Mutating a minibinder against a Photobacterium DUF2867 protein

The target was a DUF2867 domain-containing protein from Photobacterium.

Target sequence: MIKTVSVPRSPLLEQSLPEAQFADAYEVALADPSQDIWEITYKLFTEGQQDWIKALMGLRNLLVAPFGLKTGPMNDGEQVSQERIGIFKVYEKTGNEVLLGENDRHLDFRISVLKDETNSTLTVTTQVDMHNVLGRAYMRVIEPFHRMIVKSMIRQAKNKGVF

Starting binder sequence: DIIIIILLLIAALMMSKFDEYEDIFDELEEKYEEREEKKEKLEKGGDDDELEKEIEKLEKEIEKLEKKLDVLMPLYFIFMIFFMN

This is the structural model for those sequences.
């Protein structure tokens, strides 16, 4: 069962995105509290349809490259200065938490995957710092879909035995 | 800008299907809870062929609903990818 919970206290999130205006958190039971948090996080975000995401990033980069817009690195084995899982940058890794996200001109976001070994739980937290009207408009459109997507990703990973 | 046109098209598609996806998602949540309750009964009660058949039917219903939602995740990530710069 996936529970909606209060955002856990996380120094990583506080340091990375102190001005976030949006936050939600979802908690689920963790079958093996000793499982490596990096393995859990990597599989959580790659067991979905990441191959089609790579194709779409390639298409986006092709469409915008002639206009001088920044192309992002892909999760395809390219050498980059910062570690990534798909479209997300890895900001921090600890023994019990992985912090992902991206900065954009309209909004910054972070996704925290935090395990609690004592209570055998996994919490996926999203925080967003919206910079302008377009960032706020985006969040108004995406917010209801966001909850469906995050719950679906967690459930799919649970069903596949990822955690 | 071509990116803006793409974002508007994806947003329109997502919004036109939102009520359908929400209904499917809500039904799926109910069936997951029902499945969990029945599996707990089976574990506590031992052999129960009728309960096993009920769980099997429920698994098939869940699978059908999951397939209907399979397109939502790509649409969400497409919208995010084109929004981010």
């Amino acid at each position: 069962m996936i529970k909606t919970v209060s955002v856990p206290r996380s120094p990583l999130l506080e340091q990375s995105l102190p001005e976030a205006q949006f936050a939600d958190a979802y908690e689920v039971a963790l079958a093996d509290p000793s499982q490596d948090i990096w393995e859990i996080t990597y599989k959580l975000f790659t067991e979905g349809q990441q191959d089609w995401i790579k194709a779409l990033m390639g298409l986006r980069n092709l469409l915008v490259a002639p206009f001088g817009l920044k192309t992002g690195p892909m999760n395809d084995g390219e050498q980059v200065s910062q570690e990534r899982i798909g479209i997300f940058k890895v900001y921090e890794k600890t023994g019990n938490e992985v912090l992902l996200g991206e900065n954009d001109r309209h909004l910054d976001f972070r996704i925290s995957v935090l395990k609690d070994e004592t209570n055998s739980t996994l919490t996926v937290t999203t925080q967003v710092d919206m910079h302008n009207v377009l960032g706020r408009a985006y969040m108004r459109v995406i917010e209801p879909f966001h909850r469906m997507i995050v719950k679906s990703m967690i459930r799919q990973a649970k069903n596949k035995g990822v955690f | 800008d071509i990116i803006i046109i793409i974002l508007l098209l994806i947003a329109a598609l997502m919004m036109s299907k939102f009520d359908e996806y929400e209904d499917i998602f809500d039904e799926l949540e109910e069936k997951y809870e029902e499945r969990e309750e029945k599996k707990e009964k089976l574990e506590k009660g031992g052999d129960d062929d009728e309960l096993e058949k009920e769980i099997e039917k429920l698994e098939k219903e869940i699978e059908k609903l999951e397939k209907k939602l399979d397109v939502l995740m790509p649409l969400y990530f497409i919208f995010m990818i084109f929004f981010m710069n």

All structures and outcomes here were computed from models of the binding interface, not measured.

1. The E22L/M84R mutant looked, frankly, like a large step backward in predicted binding. In the starting binder, E22 on the first helix only grazed target M148. M84, in the tail after the second helix, lay against target E102 and F109 and made a backbone hydrogen bond to target R60. The mutant could not be placed reliably on the target. Burying a charge at position 84 may have been the larger problem, but the two mutations were not separated. The starting design remained the running best.

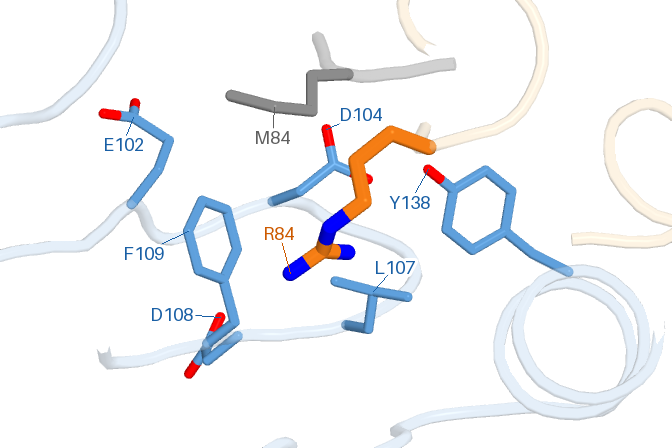
M84R is overlaid on the earlier pose, with the old side chain in gray, the new one in orange, and target residues including E102, L107 and F109 in blue. Only one of the repeated predictions is pictured each time, with dashes for its possible hydrogen bonds; the description keeps to bonds found in a majority of the models.

2. The predicted outcome of Y76R for engagement of the target was a heavy loss. Binder Y76, on the second helix, nestled among target I142, F145, H146 and I149 and hydrogen-bonded to H146. With arginine there, no dependable complex emerged. Arginine can donate hydrogen bonds, but its flexible, charged side chain was probably a poor substitute for a ring in such nonpolar surroundings. Tyrosine was retained.

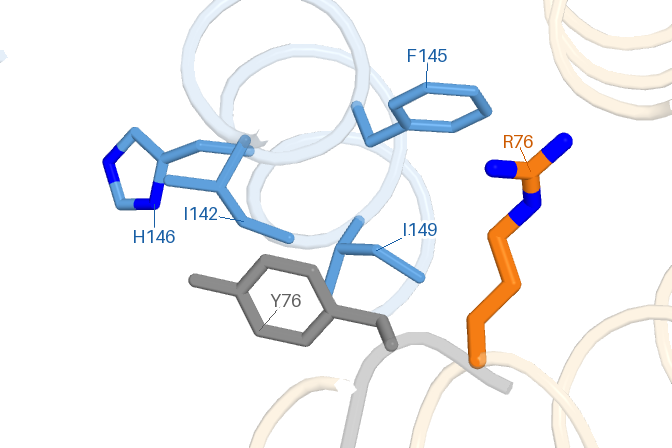
Y76R is overlaid on the earlier pose beside target I142, F145, H146 and I149.

3. The modelled interface of Y76I/F83H was far worse than that of the running best. Isoleucine removed the ring and hydroxyl of binder Y76. Histidine put a smaller, more polar ring at the end of the second helix, where F83 had touched target H106, L107 and Y138. Either could have weakened the packing, but the mutant's placement was too uncertain to tell. Both were dropped.

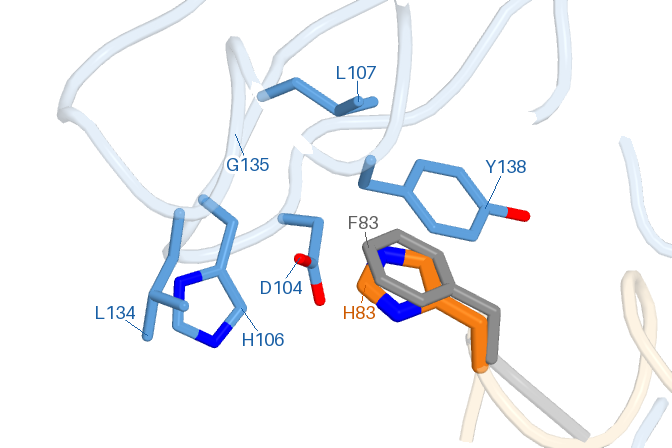
F83H is shown with nearby target residues, including H106, L107 and Y138.

4. In terms of predicted binding, D70Y/F83M was a major setback from the running best. Binder D70, on the second helix, had no consistent partner on the target. Methionine kept position 83 nonpolar but gave up the flat ring beside target H106 and Y138. The model found no convincing bound arrangement. Nonpolar character alone may not have sufficed at 83, although the bulky tyrosine at 70 could also have been responsible. Neither was kept.

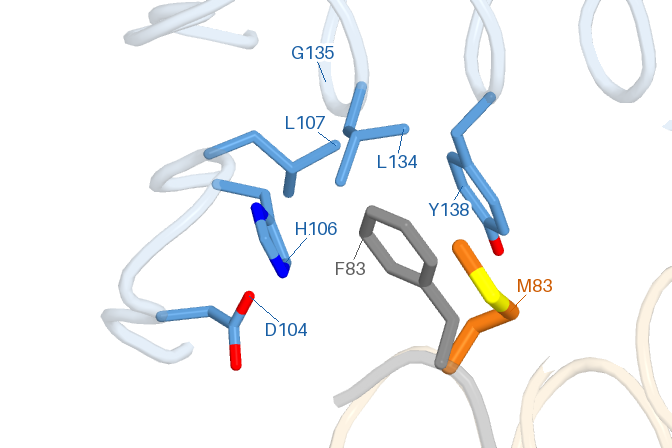
F83M is superimposed on the earlier pose near target H106, L107 and Y138.

5. Taken as a pair, M73F/P74Y appeared to strongly disfavor binding in the model. On the binder's second helix, M73 had rested against target I149 and M153, and P74 against target W52. Two neighboring aromatic rings may have crowded this stretch, though there was no trustworthy complex in which to check. The running best was unchanged.

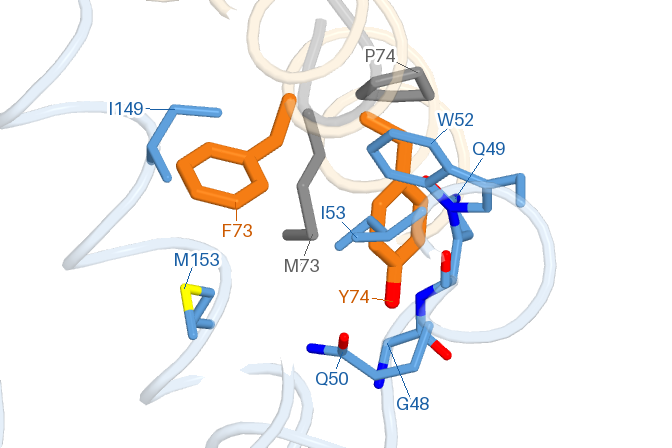
M73F/P74Y is overlaid on the earlier pose near target W52, I149 and M153.

6. The M14R/R35F mutant looked like a steep decline in predicted binding. Both positions lay on the binder's first helix, where M14 had contacted target F145 and R35 had just brushed target N159. The mutations put a charge against a hydrophobic patch and a nonpolar ring near a polar amide. Either mismatch might explain why the mutant found no clear position on the target, and both were discarded.

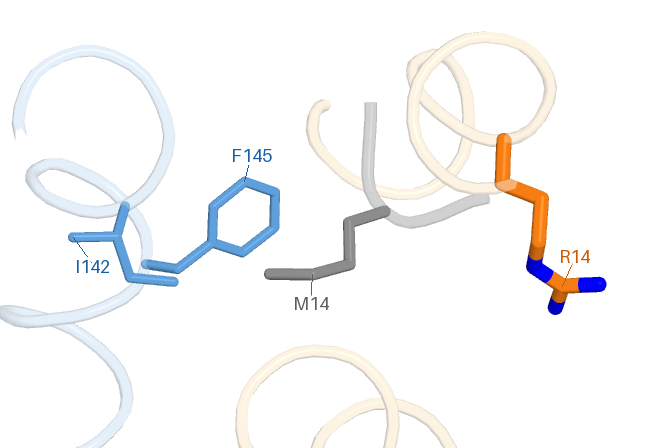
M14R is superimposed on the earlier pose beside target I142 and F145.

7. The computed outcome of D70E/F79Y for target engagement was a large loss. Binder D70 had lacked a steady contact, whereas F79, on the same helix, sat against target Y138, V141 and I142. Although the mutations added only a methylene and a hydroxyl, the complex could no longer be modelled with confidence. A hydroxyl is costly to bury without a partner, which may have mattered at 79, but its effect was not isolated. The pair was set aside.

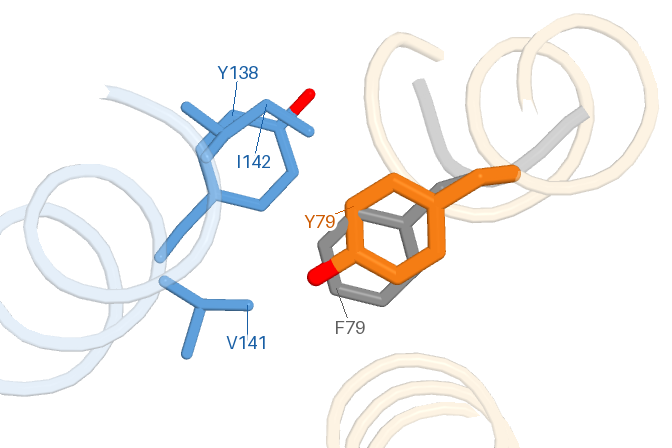
F79Y is overlaid on the earlier pose with target Y138, V141 and I142.

8. The predicted interface of F77Y was much poorer than that of the running best. Binder F77 reached from the second helix to target W52, I87 and F88. One added hydroxyl was enough to leave the binding arrangement unresolved, suggesting that this nonpolar pocket had little room for it or no hydrogen bond to offer. The starting design still stood.

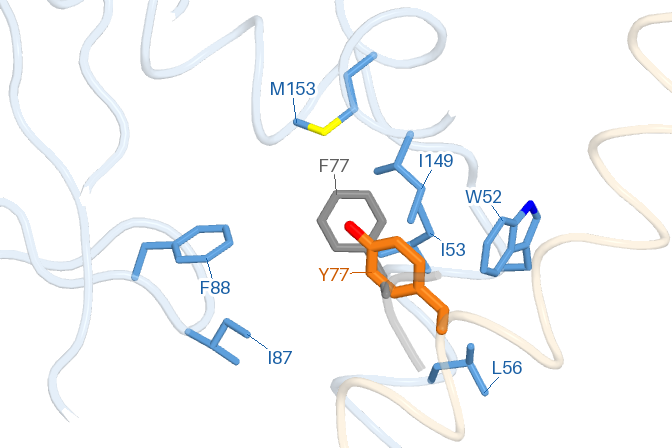
F77Y is shown among target residues including W52, I87, F88 and M153.

9. In terms of predicted binding, I10V/F79L was an improvement over the running best. Position 10, on the binder's first helix, had no stable target contact before or after. L79 touched only target I142 of the three residues that F79 had reached. Elsewhere, binder M15 gained a contact with target V141, and binder Y21 with target M148. The smaller, still nonpolar leucine may have let the first helix settle closer, though I10V could have contributed. Both were carried forward.

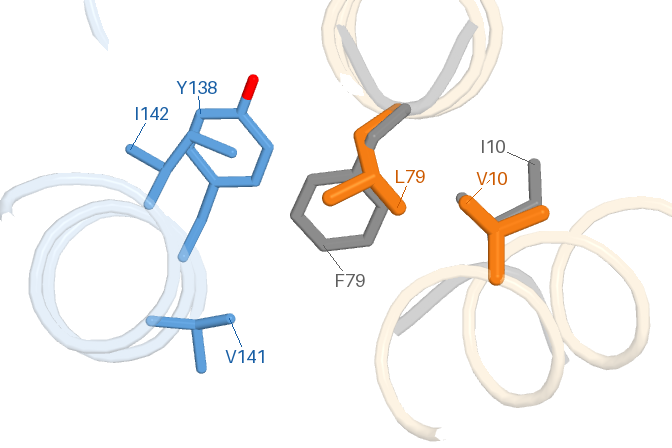
I10V/F79L is shown with target Y138, V141 and I142.

10. Taken together, M73W/F77I appeared to disfavor binding in the prediction. Binder W73 kept the methionine's contacts with target I149 and M153 but lost one with target W52. Binder I77 still met target W52 and I87 but no longer reached I53. Binder L72 and Y76 also lost contact with target M148 and F145, respectively, while binder N85 gained a hydrogen bond to target R60. The new shapes may have shifted the second helix, despite remaining hydrophobic. Neither mutation was kept.

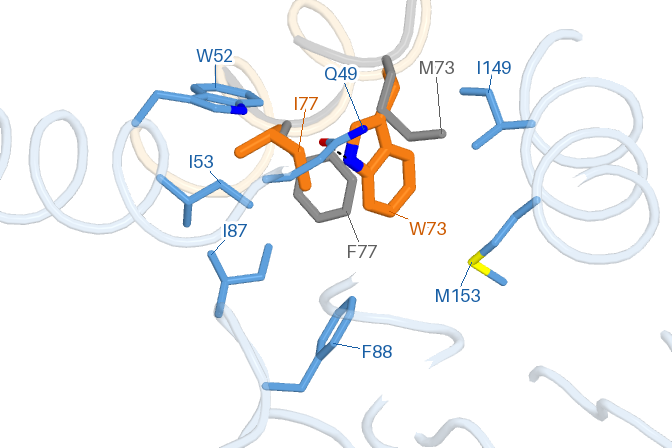
M73W/F77I is shown with target residues including W52, I87, I149 and M153.

11. The P74K mutant looked like an improvement in modelled binding. Like the proline, the lysine lay against target W52. New contacts formed between binder E66 and target Q156 and between binder F77 and target M153, and binder R35 hydrogen-bonded to target N159. In exchange, binder Y21 and L72 parted from target M148, and binder E22 lost a salt bridge to target R147. Proline interrupts a helix's backbone hydrogen bonds, so lysine may have relaxed the second helix while its slender chain still covered the tryptophan. P74K joined the running best.

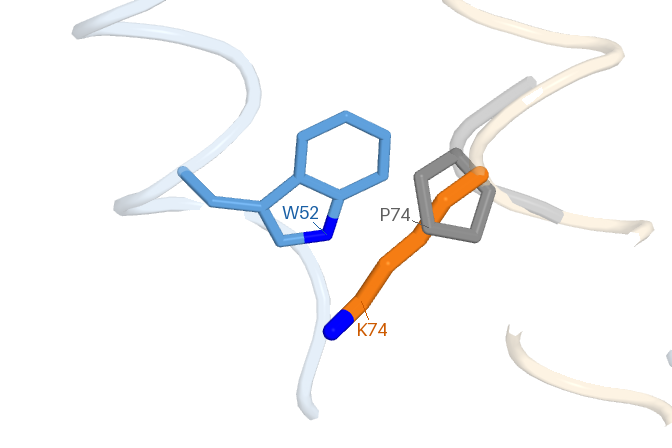
P74K is shown beside target W52.

12. The expected outcome of E30D for engagement of the target was essentially no change. Neither acid at this first-helix position of the binder made a lasting target contact, so shortening the side chain while preserving its charge probably left the interface alone. E30 stayed.

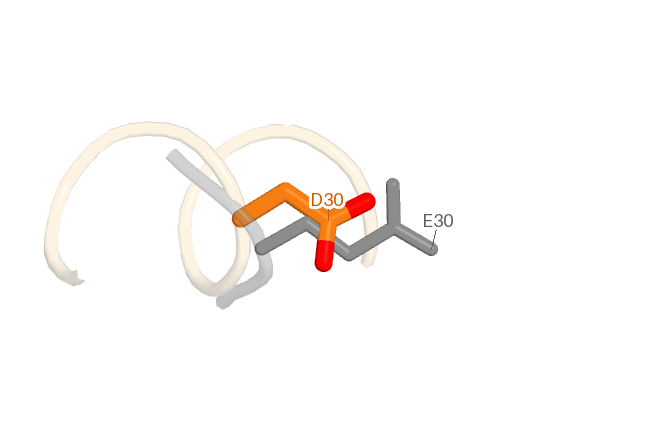
E30D is shown with no target residue close enough to be drawn.

13. The computed interface of F18Y/D70N was better than that of the running best. On the binder's first helix, Y18 contacted target P144, F145 and M148, just as F18 had. On the second, N70 preserved a hydrogen bond to target Q156 that D70 had by then acquired. These unchanged contacts did not explain the gain, and neither mutation could be credited alone. Both were carried forward.

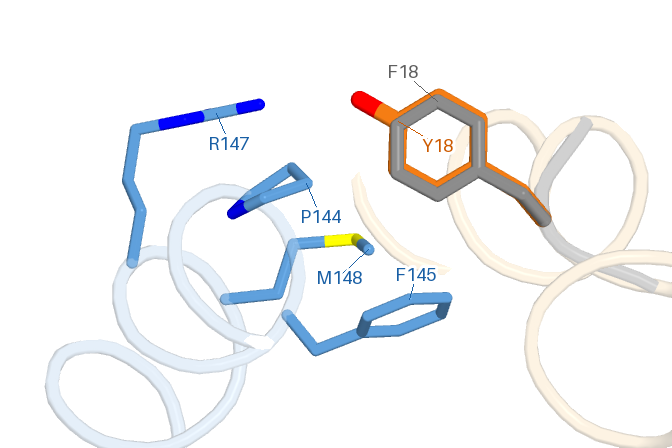
F18Y is shown with target P144, F145, R147 and M148.

14. In terms of predicted binding, M15L was neither a clear gain nor a clear loss relative to the running best. Leucine, on the binder's first helix, kept the methionine's contact with target V141 and added one with target F145. The two similarly sized nonpolar side chains apparently served about equally well despite the extra contact. M15 was retained.

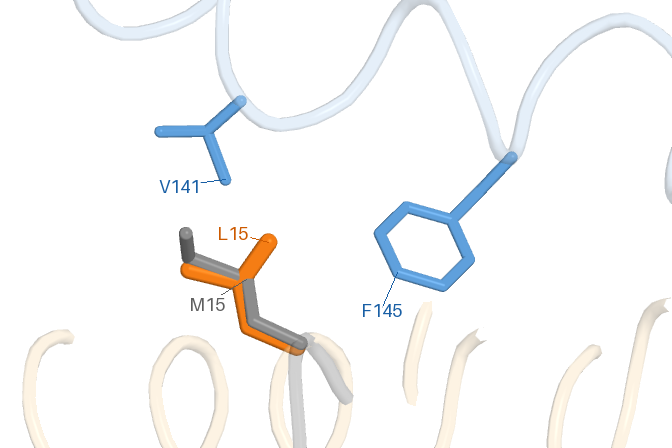
M15L is shown beside target V141 and F145.

15. Taken as a pair, F77I/F82Q appeared to weaken modelled binding. Binder F77 had reached target W52, I87, F88 and M153, whereas isoleucine met only W52 and I53. Farther along the helix, binder F82 had covered target L56 and R60, but glutamine held no steady contact. Binder I81 also lost those two partners, and binder M84 lost its backbone hydrogen bond to target R60. Removing both rings probably loosened this end of the helix, and the pair was dropped.

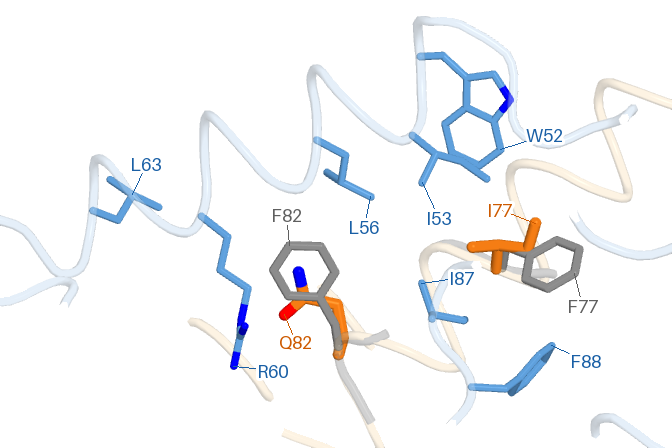
F77I/F82Q is shown with target residues including W52, L56, R60, I87 and F88.

The overall best design came from step 13. It carried I10V/F18Y/D70N/P74K/F79L, and its confidently predicted interface was far better than that of the start.

Final binder sequence: DIIIIILLLVAALMMSKYDEYEDIFDELEEKYEEREEKKEKLEKGGDDDELEKEIEKLEKEIEKLEKKLNVLMKLYFILMIFFMN

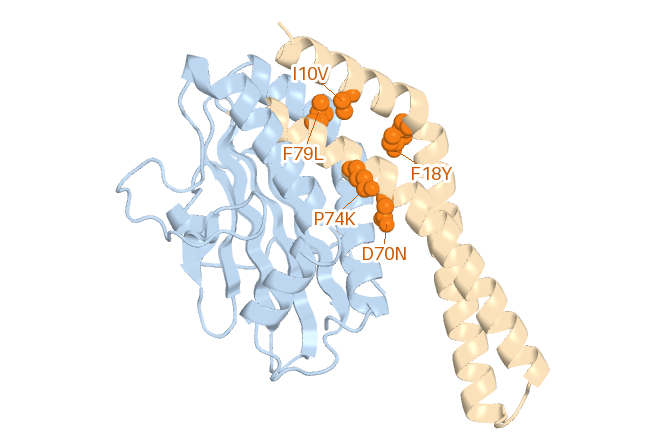
The whole final complex is shown with the target in pale blue, the binder in pale orange, and side chains that differ from the start as orange spheres.

For this target, the predictions favored a largely hydrophobic face on the binder's second helix. They preferred tyrosine at 76 against target F145 and H146, and phenylalanine at 77 against target W52, I87 and F88, both preferences supported by single mutations. Paired mutations suggested, less firmly, keeping methionine at binder positions 73 and 84 and phenylalanine at 82 and 83, with leucine at 79. At 74, lysine was favored over proline.

On the binder's first helix, the favored design had nonpolar side chains at 14 and 15 and an aromatic ring at 18, together covering target V141, F145 and M148. Polar contacts bordered this core, linking binder E29, R35 and N70 to target R155, N159 and Q156, respectively. The predictions went against variants that put arginine into the nonpolar contacts, enlarged binder M73 to an aromatic residue, or gave binder F77 a hydroxyl or took away its ring.